The target is a DUF6894 domain-containing protein from Methylobacterium sp. R2-1. Its binding site combines a helix bearing acidic and small or aliphatic side chains, hydrophobic residues on neighbouring strands, and an aspartate-rich loop.

Target sequence: MPRFFFHLRTPDGFDQDDVGLDLAGVECAYLEAYAAVPAISADLLREKANPYRHTLEIMDASGNLLMELPFSEVLEERRQPSPPDQRRRWHEAQAEMERTACLIADVQAEQAALRATLAETKRLLAEARKATGRT

Starting nanobody (VHH) sequence: QVQLQESGGGLVQAGGSLRLSCAASGSNSSFRYPGWYRQAPGKEREFVAAIRPFRGPYYADSVKGRFTISRDNAKNTVYLQMNSLKPEDTAVYYCAVSLRLSADYLYWGQGTQVTVSS

Predicted structure:
């Protein structure tokens, strides 16, 4: 899975994400960042910082900037509910479907990692059996 | 799936220090949002400290200046250095982690007892 990095642009500078997340694609990275803004905003408010002055920058492993997500854009969308319309309902449904697809991809990646671990374990056991003269 | 194992708890006199460790095991061990929580008998579980993906650590007011959270990404291990311990710090300490950018879907350890005697 490709790895995406979620850097935080702040009024005081730039907080780098040194770890990143393995996600199925840029759409999953966008949804992850969008979902994280309220939690990060709560942390900022506890530190008496203004979330509206912050931006998430989504980069790939090569350092290419893929997307910017200003907190103001996310927080304004959540603060100003308009009457439901067909486009907004479609966006909400699409976001949920993509979130579900991202979760499925994460489970599949964990299953693949487990299979790799089991295969290595079987290989080591087979080598131990050869060392004892059993196959 | 992620399995978390805490260690380093025990009995210590007030003013003493302890270092808790939380090691991930299993097929996926990368940490994204590690933290420590605690629960004293008869109380609700409360937040202690966490590391965010792109900001420095943050702490509950009751432990600021005394506790330090850190991590070693190469070992997939998170630490809580607890200094100047008080009897009020007595609790079961739980490691928690999200594999996501946010603190959603936390995975929890079994807990380790910390007892601070006067």
């Amino acid at each position: 899975m490709p790895r995406f990095f979620f850097h935080l642009r702040t009024p005081d500078g730039f907080d780098q994400d040194d770890v990143g997340l393995d996600l199925a694609g840029v759409e999953c990275a966008y949804l992850e960042a969008y979902a994280a803004v309220p939690a990060i905003s709560a942390d900022l408010l506890r530190e008496k910082a203004n979330p509206y002055r912050h931006t998430l920058e989504i980069m790939d492993a090569s350092g290419n900037l893929l997307m910017e997500l200003p907190f103001s854009e996310v927080l304004e969308e959540r603060r100003q509910p308009s009457p439901p319309d067909q486009r907004r309902r479609w966006h909400e449904a699409q976001a949920e479907m993509e979130r579900t697809a991202c979760l499925i991809a994460d489970v599949q990646a964990e299953q693949a990692a487990l299979r790799a671990t089991l295969a290595e374990t079987k290989r080591l056991l087979a080598e131990a059996r050869k060392a004892t003269g059993r196959t | 799936q992620v399995q978390l194992q805490e260690s380093g708890g025990g009995l210590v006199q007030a003013g003493g220090s302890l270092r808790l460790s939380c090691a991930a095991s299993g097929s996926n061990s990368s940490f994204r949002y590690p933290g420590w929580y605690r629960q004293a008998p008869g109380k609700e579980r409360e937040f202690v400290a966490a590391i965010r993906p792109f900001r420095g650590p943050y702490y509950a007011d009751s432990v600021k200046g005394r506790f330090t959270i850190s991590r070693d990404n190469a070992k997939n291990t998170v630490y809580l250095q607890m200094n100047s311990l008080k009897p009020e710090d007595t609790a079961v300490y739980y490691c928690a982690v999200s594999l996501r950018l946010s603190a959603d879907y936390l995975y929890w350890g079994q807990g380790t007892q910390v007892t601070v005697s006067s």

All structures and outcomes described here are computed predictions, not measurements.

## Candidate 1

F54R+R100N gives a poorer predicted binder than the starting design. Originally, Phe54 in the binder's CDR2 rests against target Phe6, Leu8, Ile40 and Leu56, while CDR3 Arg100 forms a salt bridge with target Glu32. The variant cannot be placed reliably, but adding charge to a hydrophobic patch and removing an ion pair could both be costly.

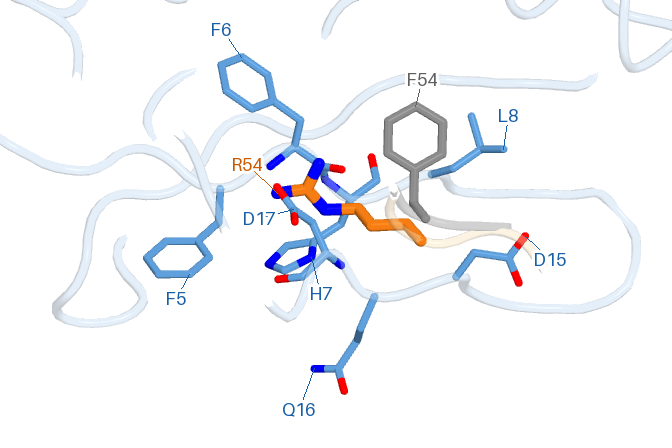
F54R overlaid on the earlier pose, with the old side chain gray, the new one orange and target residues, including Phe6, Leu8 and Asp15, blue. Dashes in these pictures mark polar contacts in a single prediction; a bond that most other predictions lack is treated as absent in the text.

## Candidate 2

With N28R in CDR1, the nanobody is a poorer predicted binder. Its Asn28 has no stable target contact to lose, and the variant's pose is uncertain, so the contacts leave this result unexplained.

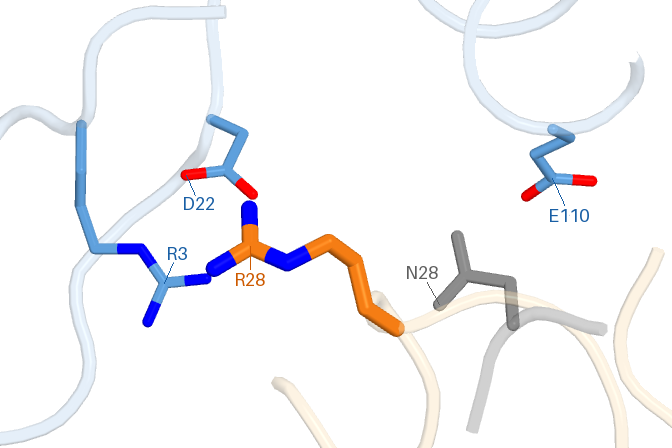
N28R overlaid on the earlier pose, with target Arg3, Asp22 and Glu110.

## Candidate 3

R100Y alone yields a poorer predicted binder. Binder Arg100 lies against target Glu32 and Leu103, near the like-charged target Arg99. No dependable pose emerges for tyrosine, but the result suggests that the salt bridge to Glu32 outweighs any repulsion.

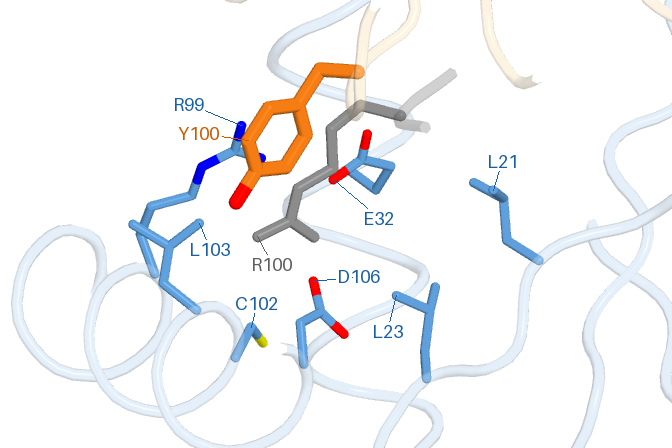
R100Y overlaid on the earlier pose, with target Glu32, Arg99 and Leu103.

## Candidate 4

The CDR3 edit L101K makes a poorer predicted binder. Binder Leu101 nestles against target Phe6, Glu32 and Ala36, with a backbone hydrogen bond to Glu32. Lysine's placement is unresolved, though its charge probably suits this partly nonpolar surface badly, despite the nearby glutamate.

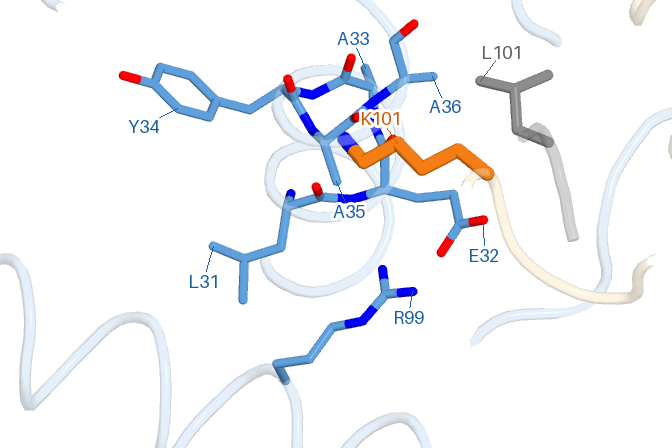
L101K overlaid on the earlier pose, with target Glu32, Ala35 and Ala36.

## Candidate 5

L101V+S102R is a poorer predicted binder. Both original CDR3 residues touch target Ala36, and the variant has no reliable pose. Valine may fall short of the surface leucine reaches, or arginine may crowd the helix.

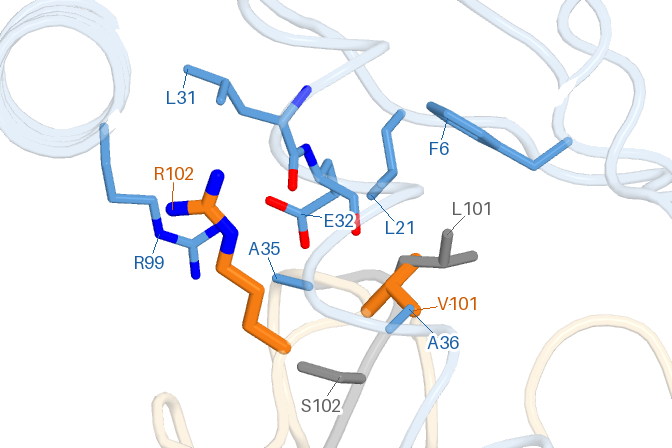
L101V+S102R overlaid on the earlier pose, with target Phe6, Glu32 and Ala36.

## Candidate 6

In CDR2, R52T+Y58I produces a poorer predicted binder. Binder Arg52 forms a salt bridge with target Glu47, whereas binder Tyr58 only grazes target Arg46 and Glu47. Losing the charge pair is a plausible cause, but the new contacts are uncertain and neither edit is tested alone.

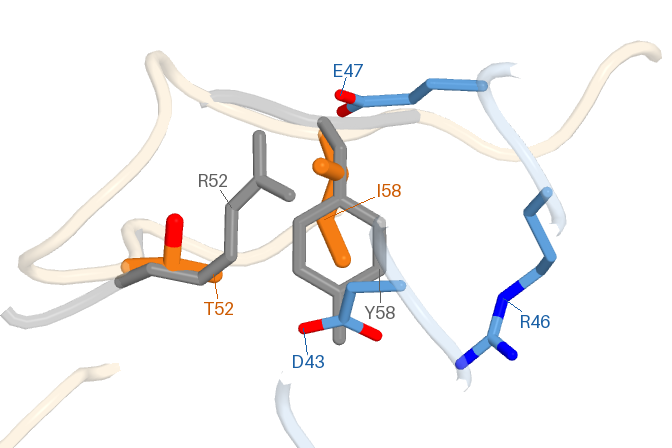
R52T+Y58I overlaid on the earlier pose, with target Asp43, Arg46 and Glu47.

## Candidate 7

The candidate carrying F54G+L99Y is a poorer predicted binder, with no trustworthy pose. Glycine removes the ring that covers the target's hydrophobic patch. CDR3 Leu99 only brushes target Leu21 and Glu110, although a bulkier tyrosine there could also contribute.

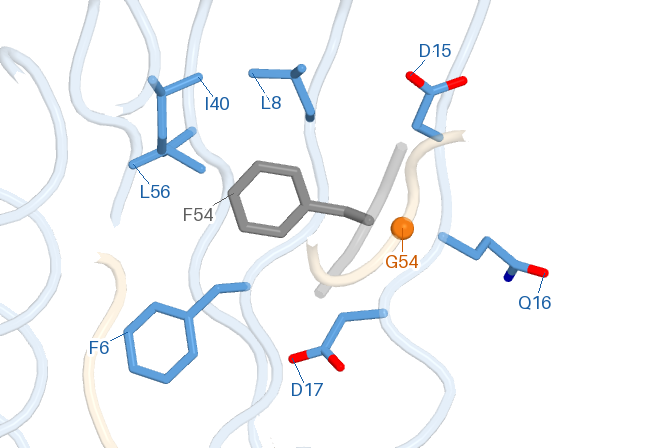
F54G overlaid on the earlier pose, with target Phe6, Leu8, Ile40 and Leu56.

## Candidate 8

S27G+F54D results in a poorer predicted binder. CDR1 Ser27 makes only marginal contact with target Glu110. The new pose is undetermined, but binder Asp54 would trade an aromatic ring for a negative charge beside nonpolar residues and target Asp15 and Asp17, a likely mismatch.

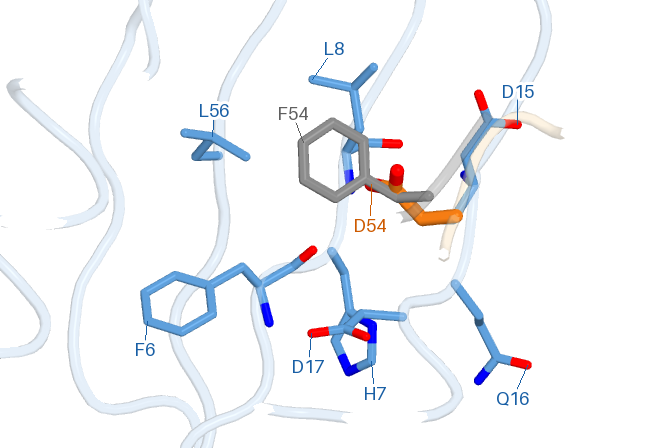
F54D overlaid on the earlier pose, with target Phe6, Leu8, Asp15 and Asp17.

## Candidate 9

A pairing of CDR2 and CDR3 edits, R55I+L101H, gives a poorer predicted binder. Binder Arg55 lies along target Leu8 and Leu44 and forms a salt bridge with Glu47. Isoleucine cannot keep that bridge, and histidine is more polar than the leucine it replaces. Either may matter, as the variant offers no clear pose to inspect.

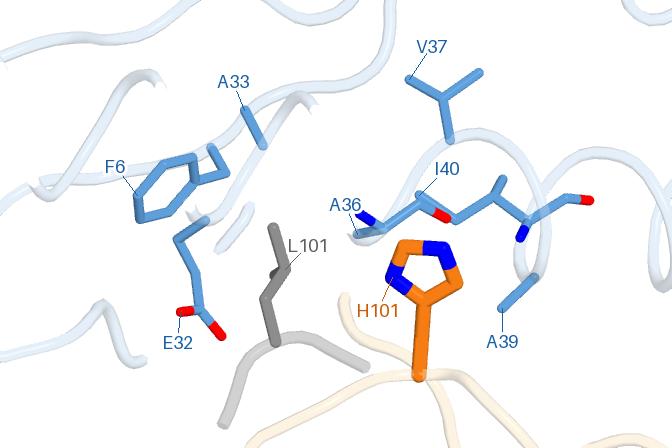
L101H overlaid on the earlier pose, with target Phe6, Glu32 and Ala36.

## Candidate 10

L101P makes the nanobody a poorer predicted binder. Its contacts cannot be assigned, but proline lacks both leucine's reach and a backbone NH. It may therefore disrupt the packing against target Phe6 and Ala36 as well as the hydrogen bond to Glu32.

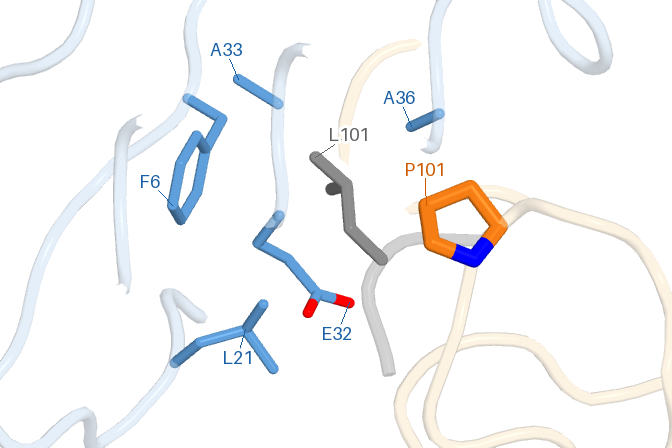
L101P overlaid on the earlier pose, with target Phe6, Glu32 and Ala36.

## Candidate 11

Y33E leaves predicted binding about unchanged. CDR1 Tyr33 hydrogen-bonds to target Asp43, while glutamate finds no lasting partner and the pose shifts. That hydrogen bond appears dispensable. The starting design remains the current lead, with no edits carried forward.

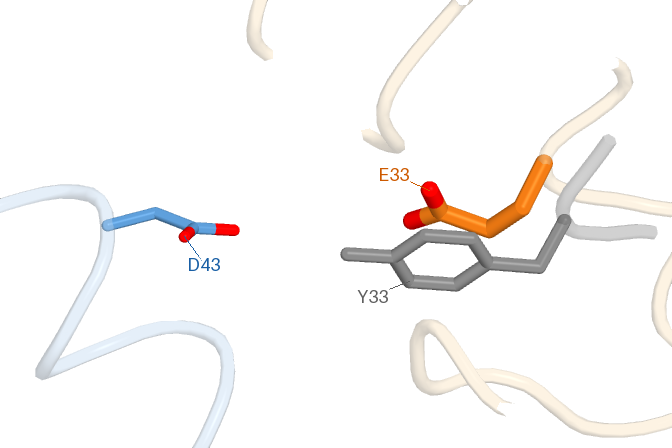
Y33E with target Asp43.

## Candidate 12

R32Y gives a better predicted binder, which becomes the current lead. CDR1 Arg32 contacts target Val19 and Leu21 and hydrogen-bonds to the Gly20 backbone, but sits close to the positive target Arg3. Tyrosine keeps those loop contacts, adds packing against target Asp17 and Gly20, and hydrogen-bonds to Asp17.

A neutral ring with a hydroxyl probably fits the loop more closely while relieving charge repulsion. The gain comes even though binder Ser102 loses contact with target Ala36.

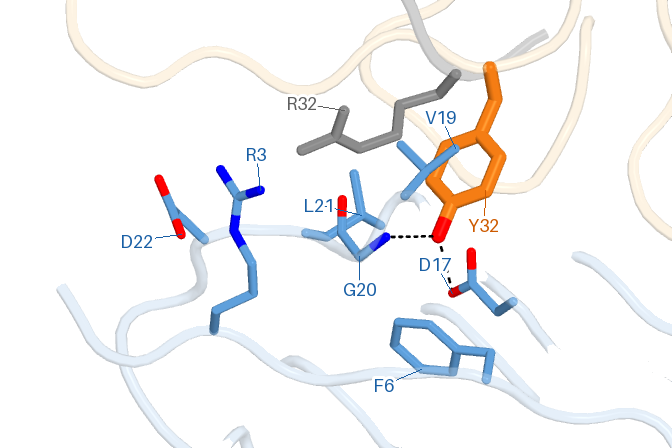
R32Y with target Arg3, Asp17, Val19, Gly20 and Leu21.

## Candidate 13

Adding S29R+L99M makes a better predicted binder, and both edits join the current lead. Before and after, CDR1 position 29 only skims target Arg3, as CDR3 position 99 does target Leu21, so their own contacts do not explain the gain.

Elsewhere, binder Ser102 gains hydrogen bonds to target Glu32, including a backbone one, and binder Phe54 trades contact with target Phe6 for Asp17. The benefit may be indirect and cannot be assigned to either edit.

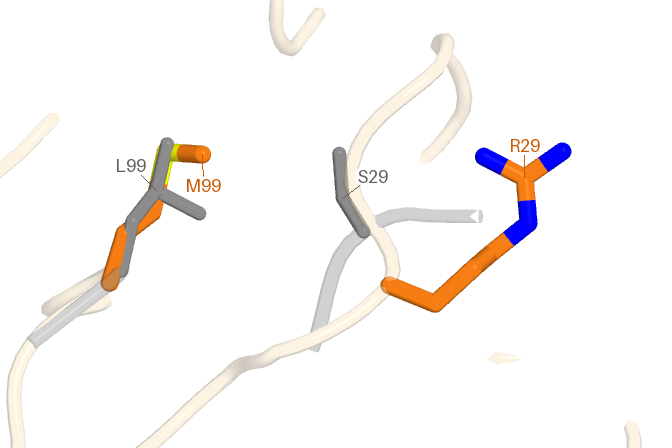
S29R+L99M with the old binder overlaid on the new pose and no target residue close enough to draw.

## Candidate 14

With F31N+R55H, the design is a far poorer predicted binder, and the current lead stands. CDR1 Phe31 scarcely reaches target Val19, while its replacement rests against target Arg3. Binder His55 hydrogen-bonds to target Asp15, giving up arginine's packing against Leu44 and Glu47 and its salt bridge to Glu47.

The pose shifts, and binder Arg52 also loses target Asp43 and Glu47, while binder Ser30 leaves target Leu21. Losing both Glu47 bridges probably outweighs a new one between binder Arg29 and target Asp106.

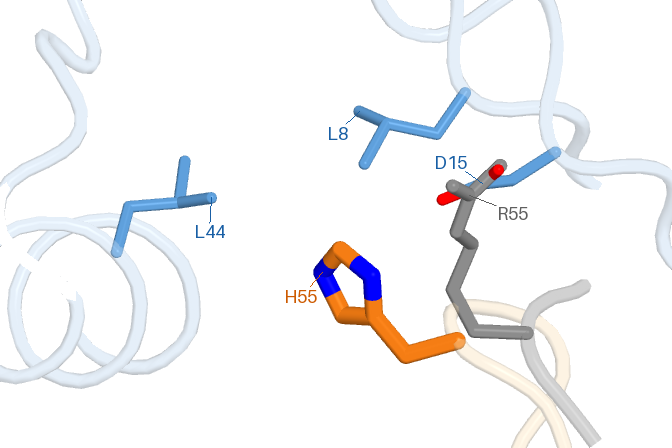
R55H with the old binder overlaid on the new pose, showing target Leu8, Asp15 and Leu44.

## Candidate 15

S30N+A103G is a better predicted binder and takes over as the current lead. CDR1 Ser30 touches target Leu21 and hydrogen-bonds to Arg3 and the Gly20 backbone. Asparagine instead lies against target Gly20 and hydrogen-bonds to Asp22. CDR3 position 103 has no persistent contact in either form.

As the pose shifts, target Glu32 loses its packing with binder Leu101 and its hydrogen bonds with binder Ser102. The amide may suit the acidic loop, or glycine may relax CDR3, but the two effects cannot be separated.

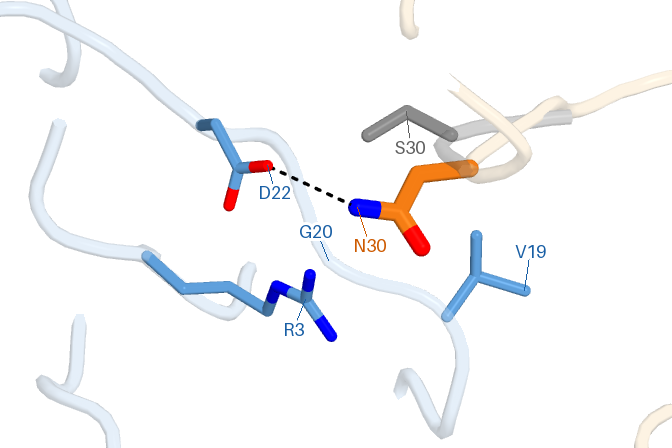
S30N with the old binder overlaid on the new pose, showing target Arg3, Gly20 and Asp22.

## Candidate 16

R52K+F54W yields a comparable predicted binder and is not carried forward. Binder Arg52 touches target Asp43 and pairs with Glu47, whereas lysine forms its salt bridge with Asp43. Binder Trp54 retains phenylalanine's contacts with target Leu8, Asp15, Ile40 and Leu56, but replaces packing against Phe6 and His7 with a hydrogen bond to the Phe6 backbone.

Binder Arg55 gains a salt bridge to target Asp15 while losing packing against Leu44 and Glu47. Binder Asn30 switches its hydrogen bond from target Asp22 to the Val19 backbone, and framework Gln1 gains a backbone hydrogen bond to target Glu110. Conserving the charge and the aromatic ring may let these exchanges balance.

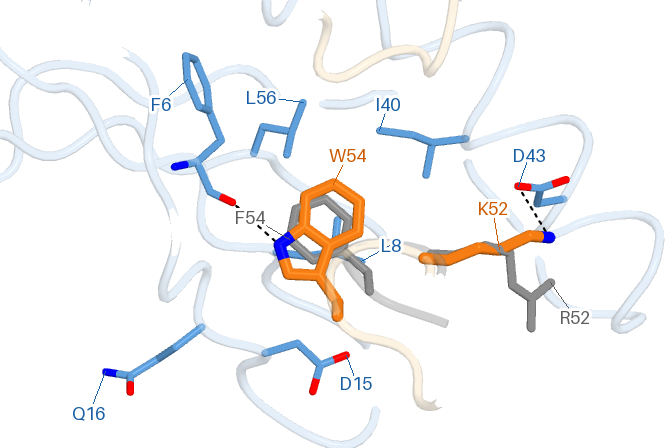
R52K+F54W with target Phe6, Leu8, Ile40, Asp43 and Leu56.

## The resulting design

The best design is candidate 15, carrying S29R+S30N+R32Y+L99M+A103G. It is a far better predicted binder than the start, with a confidently modelled interface.

Final sequence: QVQLQESGGGLVQAGGSLRLSCAASGSNRNFYYPGWYRQAPGKEREFVAAIRPFRGPYYADSVKGRFTISRDNAKNTVYLQMNSLKPEDTAVYYCAVSMRLSGDYLYWGQGTQVTVSS

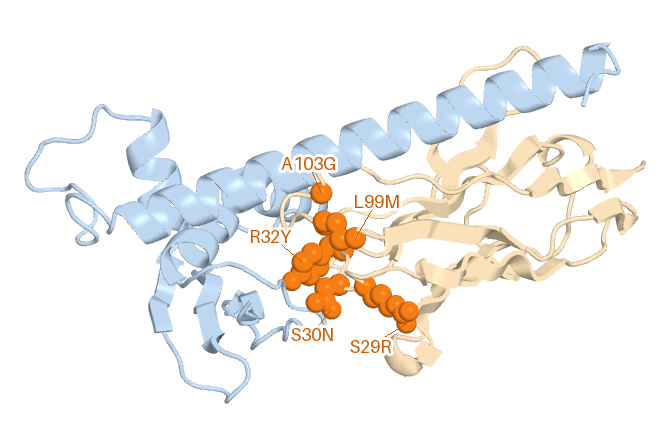
The whole final complex, with the target pale blue, the binder pale orange and side chains that differ from the start as orange spheres.

## What the target wants from a binder

The predictions favor hydrophobic anchors flanked by positive charges. Binder position 54 appears to need an aromatic ring over target Leu8, Ile40 and Leu56, although it is only edited in combination. At binder position 101, leucine against target Phe6 and Ala36 is preferred to every alternative tried. Binder Arg100 pairs with target Glu32, and binder Arg52 and Arg55 with target Glu47, with lysine tolerated at 52 alongside Trp54.

Along the target's Asp17 to Asp22 loop, the predictions favor neutral hydrogen-bonding side chains: most clearly binder Tyr32, and possibly Asn30. They argue against charge or glycine at binder position 54, lysine or proline at 101, arginine at 28, and removal of the positive charges that face the target's acidic helix.